Client: The target is the lactose/cellobiose-specific IIB subunit of a PTS system from Olsenella profusa, and the binder is an antibody Fv.

Target sequence: MRKVYLFCSAGMSTSMLAQRMQAVADEHEIPVRVDAFSVKQVDDICASDHPDVMLIGPQARFMYDSIHERHPDIPCAVIDQDDYGSLNGDRVLRQAIYLLKHEKQEGRA

Starting design: VH: QVQLVQSGAEVKKPGSSVKVSCKAFGGTDNVDIISWVRQAPGQGLEWMGRIFLNDGITNYAQKFQGRVTLIADKSTNTAYMELSSLRSEDTAVYYCAGQDLEEYNRGFGIWGQGTMVTVSS VL: DIQMTQSPSSLSASVGDRVTITCRASQGINKYLAWYQQKPEKAPKSLIYAASNLASGVPSRFSGSGSGTDFTLTISSLQPEDFATYYCQQALRYPYTFGGGTKVEIK

Computed backbone of the complex, before any changes:
């Protein structure tokens, strides 16, 4: 089960987006688990649970560089603002799948 | 351009097993899932199961649960389907079919050429 | 399991005819339906995905429509190379079941 973790400063919208992503994955029987956390929890979550992909909410975009520097082995991207705002679970799940597929292939020896 | 190439035809006795290979050539970026589909002579298509090439996760049609084993070898970009306890009704062409995970709702974009398995005494 | 019922099981038509093939799912599958063409002794070939999108290299005379449970494949002007068996398939969730097929014979 691949772990797709969302990190943002706005808890309710991020939790709703994670739920919509999980609903898409369940409907199509894609073996992922989507959970949402505060962006303040990134280091603790990475130490305890080690996600396969991290998605950063657009309101926390300024933290992307520091998160990537601290966790370079975990694929990471910022969620598109329009997809986040519309809670587009399908498009954000596709972004996560892209990272699982391409950045793991390029980023791991 | 991705291509799926399957192992050659097999003739087997009832009660034995068969192992069919499916090798992906070209980039693997467009093939993340290999499904196995069979077609008995003069019949339609029947989905048997799938395997995720990157992590080996499998899902089987219930009809084949316990008799089919799907295996992925990421180092050679090859998937295998092993069918055990063969019966005459297992005589069919066995196809591997590829799917891009980014397009998880689009069916099977790439097909192998098929492998005829004949089960007879 | 989602059952796929395809009709007709066979048809004969002349070059230039409009051909319509239907497919019905036993439960709603949204737009997640694929169409395949299979010629004798060949592997299936993807024609249409997500009910209405042409696969790469497929001629524009092929089109698909529908959503939910009822779907249609149309060939607007049948050509000699369209002699084949056509299958629908639900692509929503496993087991990824197929319709029974429609054999198109050209007179």
């Amino acid at each position: 089960m691949r772990k797709v973790y969302l990190f943002c400063s706005a808890g309710m919208s991020t939790s709703m987006l994670a739920q919509r992503m999980q609903a898409v994955a369940d409907e199509h029987e894609i073996p992922v688990r989507v959970d949402a956390f505060s962006v303040k929890q990134v280091d603790d979550i990475c130490a305890s649970d080690h996600p396969d992909v991290m998605l950063i909410g657009p309101q926390a975009r300024f933290m992307y560089d520091s998160i990537h520097e601290r966790h370079p082995d975990i694929p990471c991207a910022v969620i598109d603002q329009d997809d986040y705002g519309s809670l587009n679970g399908d498009r954000v799940l596709r972004q996560a799948i892209y990272l699982l597929k391409h950045e793991k292939q390029e980023g791991r020896a | 351009q991705v291509q799926l190439v399957q192992s050659g035809a097999e003739v087997k006795k009832p009660g034995s097993s068969v192992k069919v290979s499916c090798k992906a050539f070209g980039g693997t970026d467009n093939v993340d899932i290999i499904s196995w589909v069979r077609q008995a002579p003069g019949q339609g298509l029947e989905w048997m199961g799938r395997i995720f090439l990157n992590d080996g996760i499998t899902n089987y049609a219930q009809k084949f649960q316990g008799r089919v084993t799907l295996i992925a070898d990421k180092s050679t970009n090859t998937a295998y389907m092993e069918l055990s306890s063969l019966r005459s009704e297992d005589t069919a062409v066995y196809y591997c079919a590829g799917q891009d995970l980014e397009e998880y709702n689009r069916g099977f974009g790439i097909w192998g050429q098929g492998t005829m398995v004949t089960v007879s005494s | 399991d989602i059952q796929m019922t395809q009709s007709p099981s066979s048809l004969s038509a002349s070059v230039g005819d409009r051909v319509t093939i239907t497919c019905r799912a036993s439960q709603g599958i949204n737009k997640y339906l694929a169409w395949y063409q299979q010629k004798p002794e060949k592997a299936p070939k993807s024609l249409i995905y997500a009910a209405s999108n042409l696969a790469s290299g497929v001629p524009s005379r092929f089109s698909g429509s529908g959503s939910g449970t009822d779907f249609t494949l149309t060939i607007s002007s049948l050509q000699p190379e369209d002699f084949a068996t056509y299958y629908c398939q639900q692509a929503l969730r496993y087991p990824y079941t197929f319709g029974g097929g429609t054999k198109v014979e050209i007179k």

What is the site like?

Consultant: It is largely helical, spanning target residues V24 to H28 and D90 to Q105, with the loop from E29 to P31 and the strand residue R2 alongside. All structures and binding changes here are computed, with none measured. Binder residues carry VH or VL, and numbering is sequential along each chain, not by an antibody scheme.

Client: Would the VH D55W variant hurt the binder's grip on the target?

Consultant: No, it is predicted to improve it. In CDR-H2, the aspartate forms a salt bridge with target R2. Tryptophan gives that up and lies against target R2, P31 and L100, so broad nonpolar contact seems worth more here than the charge pair. This becomes the working design.

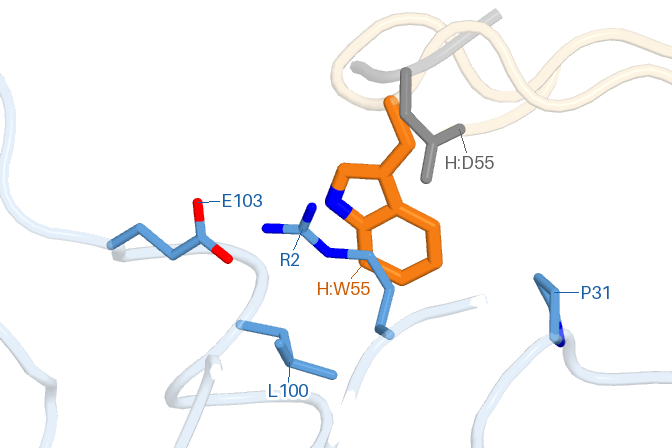
VH D55W beside target R2, P31, L100 and E103, with the old side chain gray, the new one orange and target residues blue. Dashes in these pictures mark polar contacts in a single prediction; the description keeps to bonds found in a majority of the models.

Client: Does VH F52L leave binding unchanged?

Consultant: No, predicted binding goes down. Either side chain at this CDR-H2 position touches target P31, but the surroundings shift. VH R50 and VH N59 gain polar contacts around target E29, while VH W55 loses target L100, and VL Y32 and VL L92 lose target H28 and E27, respectively. Phenylalanine may seat the binder better, and it stays.

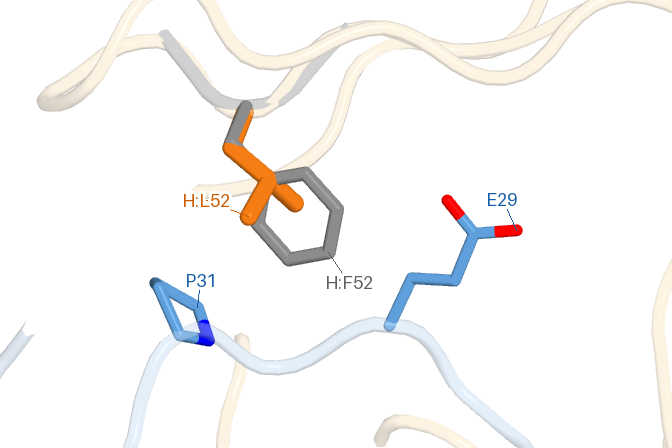
VH F52L near target E29 and P31, with the old binder laid onto the new pose.

Client: Good or bad for binding: VL R93S?

Consultant: Neither, as modelled. Serine in CDR-L3 rests against target E29 as arginine does, suggesting that the positive charge adds little. New contacts from VH D29 to target H102 and VH L101 to target I30 bring no clear benefit, so the edit is not kept.

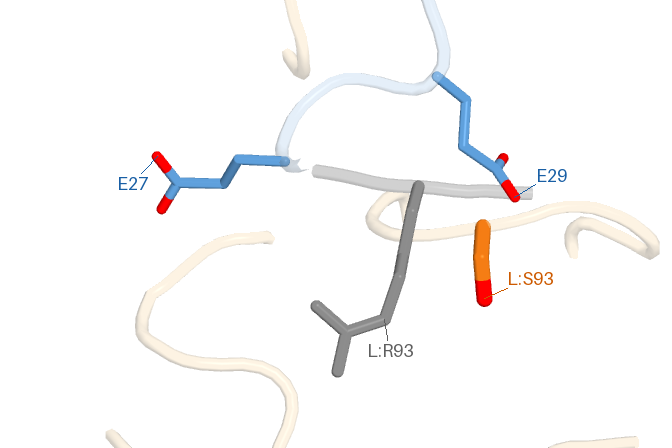
VL R93S with target E27 and E29.

Client: Does VH W55Y give better affinity than the working design has?

Consultant: No, far poorer predicted affinity. Tryptophan spans target R2, P31 and L100, whereas the tyrosine variant has no reliable placement from which to read contacts. Perhaps a single ring covers too little of that patch. Tryptophan stays.

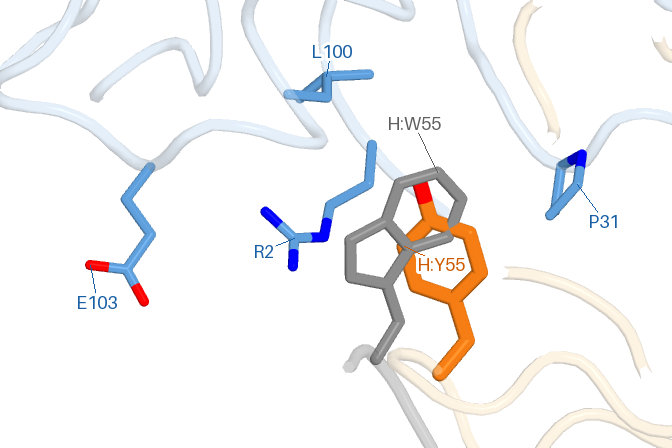
VH W55Y with target R2, P31, L100 and E103.

Client: Describe how the VH Y104L variant binds compared with the working design.

Consultant: It is expected to bind more weakly. This CDR-H3 tyrosine nestles among target V24, H28, I30, R94 and I97 and hydrogen-bonds to target D90. Leucine lacks both ring and hydroxyl, a plausible cause, though the variant's pose is too uncertain to confirm it. The edit is dropped.

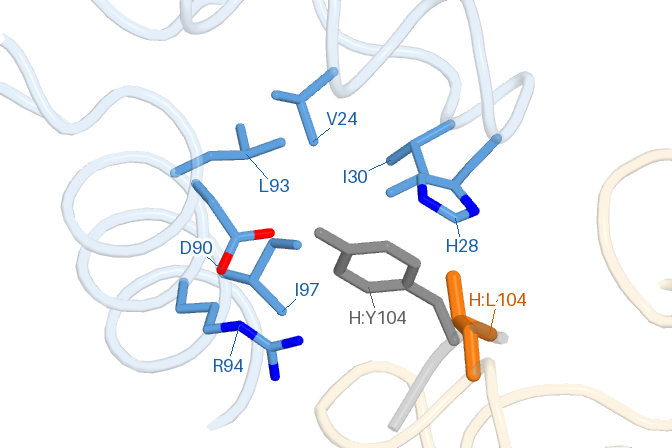
VH Y104L amid target V24, H28, I30, D90, L93, R94 and I97.

Client: Rate VH D32K: helps, hurts, or neutral?

Consultant: It hurts predicted binding badly. The CDR-H1 aspartate lies against target K101 and forms a salt bridge with it. Lysine would put like charges together, so repulsion is a reasonable inference, although no dependable pose emerges. Aspartate stays.

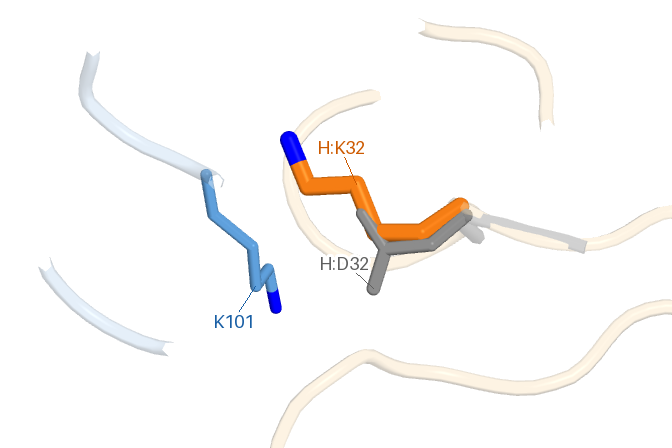
VH D32K beside target K101, with the variant laid onto the earlier design's pose.

Client: Would VH Y104Q hurt the binder's grip?

Consultant: Yes, it is predicted to weaken binding greatly, and it is not kept. The variant cannot be placed with confidence. Glutamine can hydrogen-bond but offers little to target V24, I30 and I97, which tyrosine touches. Since leucine costs less, nonpolar bulk probably matters here.

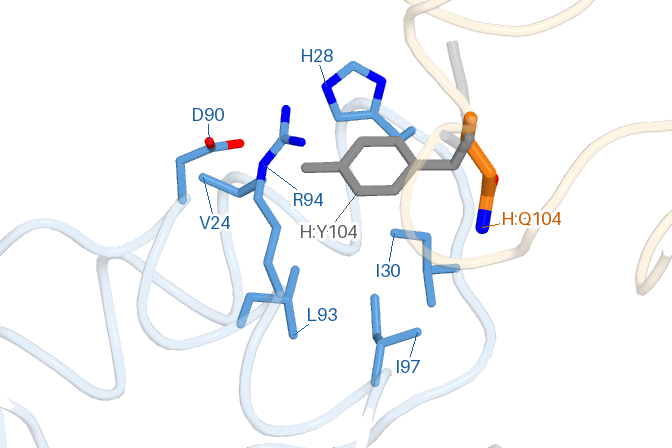
VH Y104Q amid target V24, H28, I30, D90, L93, R94 and I97.

Client: Does VH D29E leave binding unchanged?

Consultant: Yes, essentially unchanged in the prediction. Both versions of this CDR-H1 residue make a backbone hydrogen bond with target K101, and lengthening the acidic side chain adds no contact. The working design keeps aspartate.

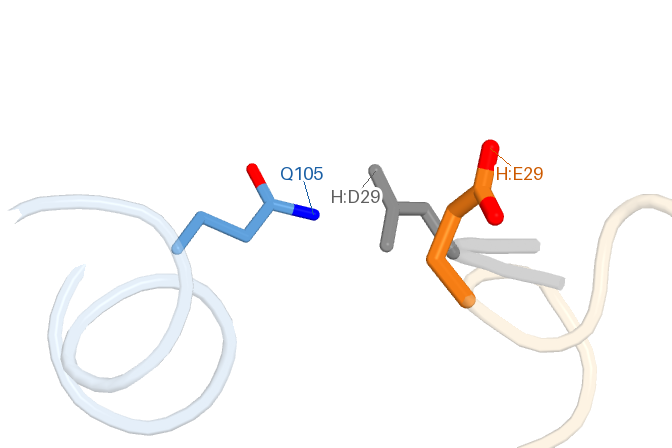
VH D29E near target Q105.

Client: Good or bad for binding: VH F52W?

Consultant: Very bad, by the prediction. Phenylalanine sits on target P31, and the larger tryptophan may not fit, though there is no trustworthy pose to show a clash. With leucine also worse, the position appears selective for shape, and phenylalanine remains.

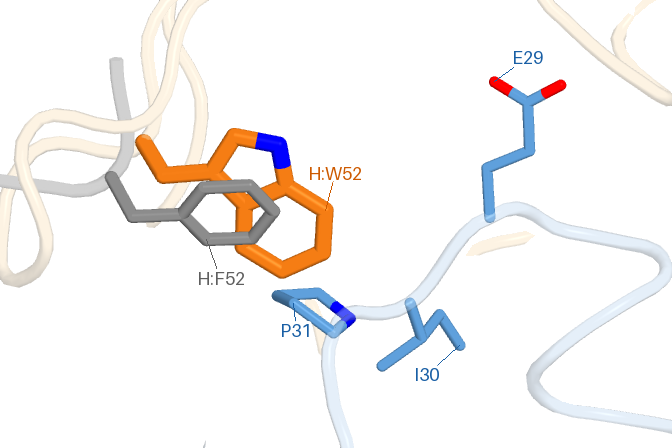
VH F52W with target E29, I30 and P31.

Client: Does VH E102L give better affinity than the working design has?

Consultant: Yes, better predicted affinity. In the working design, this CDR-H3 glutamate touches target K101 and pairs with its charge. Leucine loses the salt bridge, keeps the backbone hydrogen bond to target R94, and fits against target R94, I97 and K101. The carbon stems of arginine and lysine, together with isoleucine, likely suit a nonpolar partner. Elsewhere, VH I57 meets target R2 and VL Y96 hydrogen-bonds to target E29. The working design is now VH D55W/E102L.

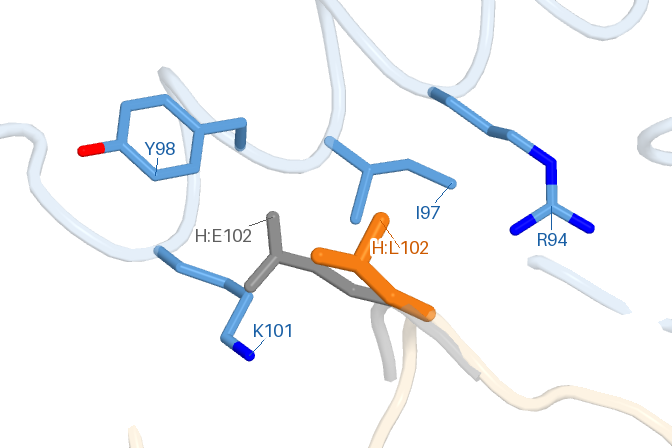
VH E102L with target R94, I97, Y98 and K101.

Client: How does the VL L92G variant bind compared with the working design?

Consultant: About as tightly, as computed. This CDR-L3 leucine only grazes target E27 and E29, and so does glycine, so the side chain seems to contribute little. Leucine is retained.

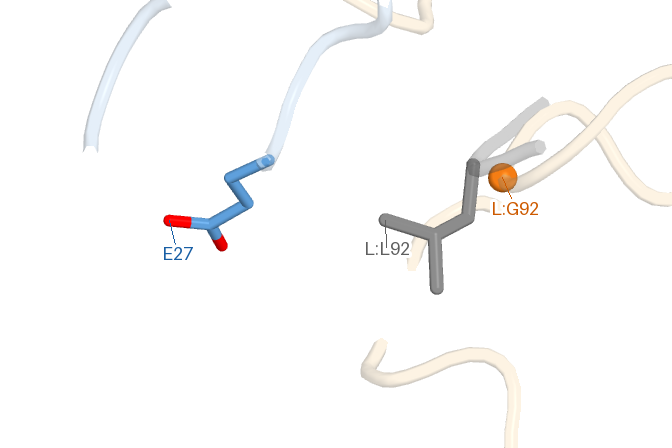
VL L92G beside target E27.

Client: Rate VH G109D: helps, hurts, or neutral?

Consultant: Neutral, in the prediction. Neither glycine nor aspartate at this CDR-H3 position makes lasting contact with the target, which probably explains why the added charge is tolerated. The edit is not carried forward.

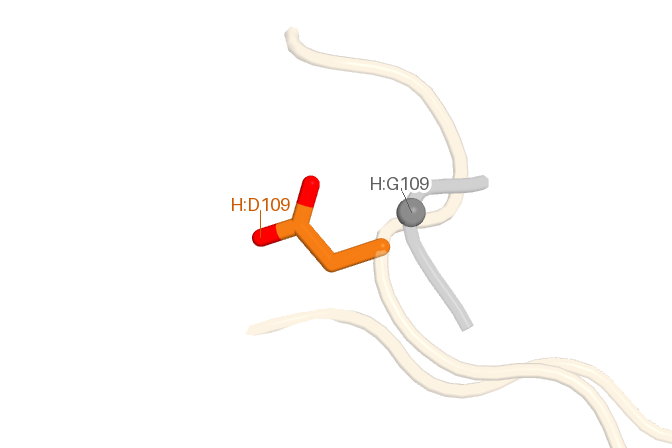
VH G109D, with no target residue close enough to be drawn.

Client: Would VH W55E hurt the binder's grip?

Consultant: Yes, modelled binding weakens sharply. Glutamate could in principle pair with target R2, but it has no broad ring to cover target P31 and L100. That reading is tentative because the variant's position is unresolved. Tryptophan stays.

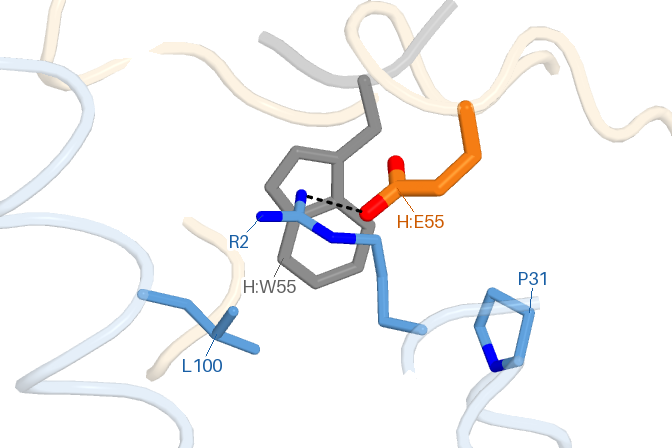
VH W55E with target R2, P31 and L100.

Client: Does VH W55I leave binding unchanged?

Consultant: No, predicted binding falls a long way. Isoleucine still touches target R2 and P31 but misses L100. The contacts from VH I57 to target R2 and VL Y96 to target E29 also disappear. Hydrophobicity without tryptophan's reach seems insufficient, and the edit is dropped.

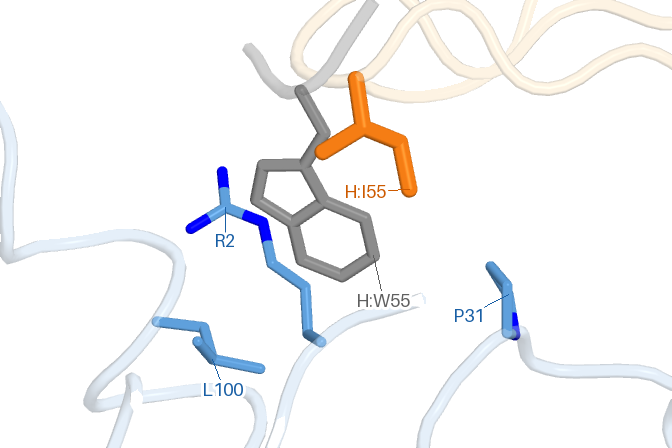
VH W55I with target R2, P31 and L100.

Client: Good or bad for binding: VH D32N?

Consultant: Neither good nor bad, as predicted. Asparagine stays against target K101 without the salt bridge, and VH I57 loses touch with target R2. The negative charge therefore looks dispensable, and lysine's penalty more likely comes from its positive charge or length. The working design keeps aspartate.

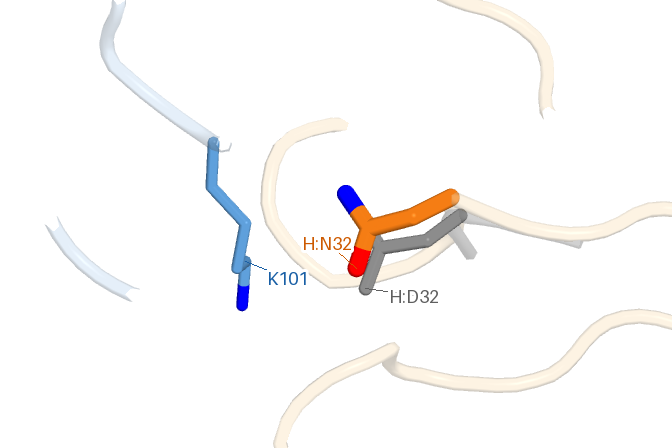
VH D32N beside target K101.

Client: Does VH W55D give better affinity than the working design has?

Consultant: No, much poorer computed affinity. Returning to aspartate restores the salt bridge to target R2 but removes the packing across target R2, P31 and L100. VH I57 also parts from target R2, and VL Y96 from target E29. Coverage again appears to outweigh charge pairing, so tryptophan remains.

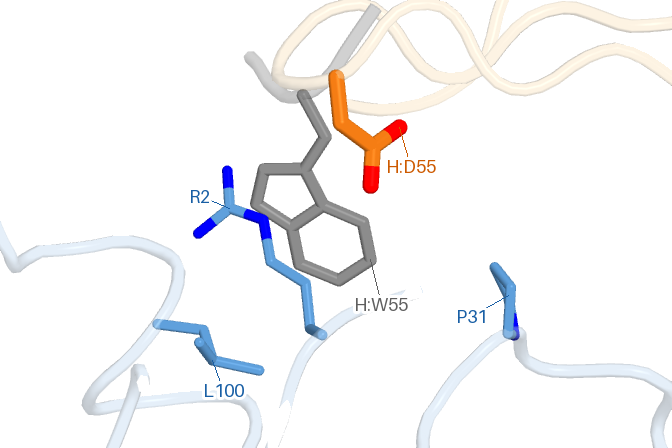
VH W55D with target R2, P31 and L100.

Client: Describe how the VH L102Y variant binds compared with the working design.

Consultant: More weakly, according to the prediction. Tyrosine keeps the backbone hydrogen bond to target R94 and the packing with R94 and I97, but touches target Y98 in place of K101. The links from VH I57 to target R2 and VL Y96 to target E29 are lost, so the larger ring may nudge the binder aside. Leucine stays.

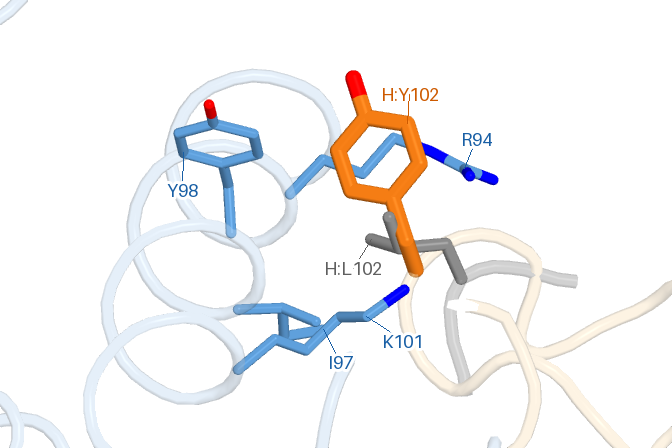
VH L102Y with target R94, I97, Y98 and K101.

Client: Rate VH L101F: helps, hurts, or neutral?

Consultant: It helps predicted binding. Leucine at this CDR-H3 position touches target I97, while phenylalanine reaches both I30 and I97, and VL L92 gains target H28. In exchange, VH W55 loses target P31, VH L102 stops packing against target R94, and VH Y104 loses its hydrogen bond to target D90. Bridging the isoleucines plausibly outweighs those losses. The edit is kept.

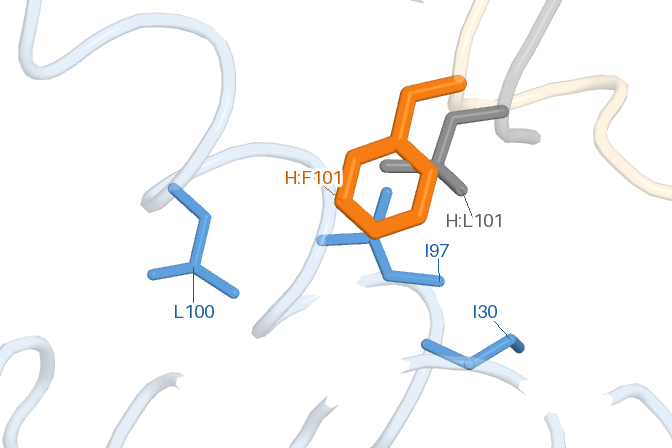
VH L101F with target I30, I97 and L100.

Client: Which design is best overall?

Consultant: VH D55W/L101F/E102L, with VL unchanged. It is predicted to bind far better than the start, with moderate confidence in the modelled interface.

Final design: VH: QVQLVQSGAEVKKPGSSVKVSCKAFGGTDNVDIISWVRQAPGQGLEWMGRIFLNWGITNYAQKFQGRVTLIADKSTNTAYMELSSLRSEDTAVYYCAGQDFLEYNRGFGIWGQGTMVTVSS VL: DIQMTQSPSSLSASVGDRVTITCRASQGINKYLAWYQQKPEKAPKSLIYAASNLASGVPSRFSGSGSGTDFTLTISSLQPEDFATYYCQQALRYPYTFGGGTKVEIK

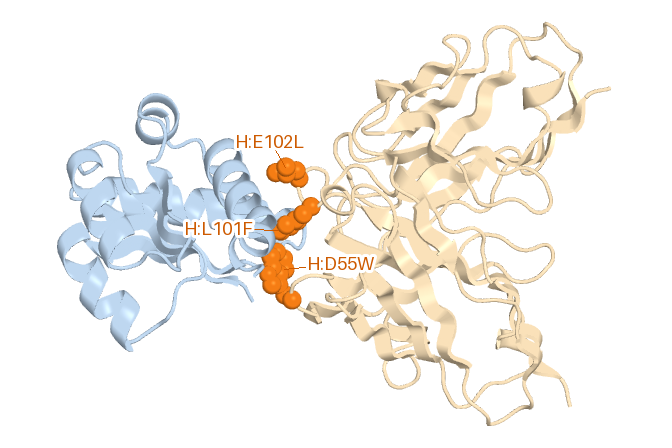
The whole final complex, target pale blue and binder pale orange, with side chains that differ from the start as orange spheres.

Client: What does this target want from a binder?

Consultant: The predictions favor well-fitted nonpolar side chains in CDR-H2 and CDR-H3, despite the site's many charges. That means tryptophan at VH 55 against target R2 and L100, phenylalanine at VH 52 on target P31, phenylalanine at VH 101 across target I30 and I97, leucine at VH 102 along target I97, Y98 and K101, and tyrosine at VH 104 among target H28, I30 and I97. Beside target K101, VH 32 accepts aspartate or asparagine.

They disfavor lysine at VH 32, leucine or glutamine at VH 104, and acidic residues, isoleucine or tyrosine at VH 55. Size has to match the spot: both leucine and tryptophan lose at VH 52, as does tyrosine at VH 102. VH 29, VH 109, VL 92 and VL 93 look tolerant, though that rests on a single edit at each.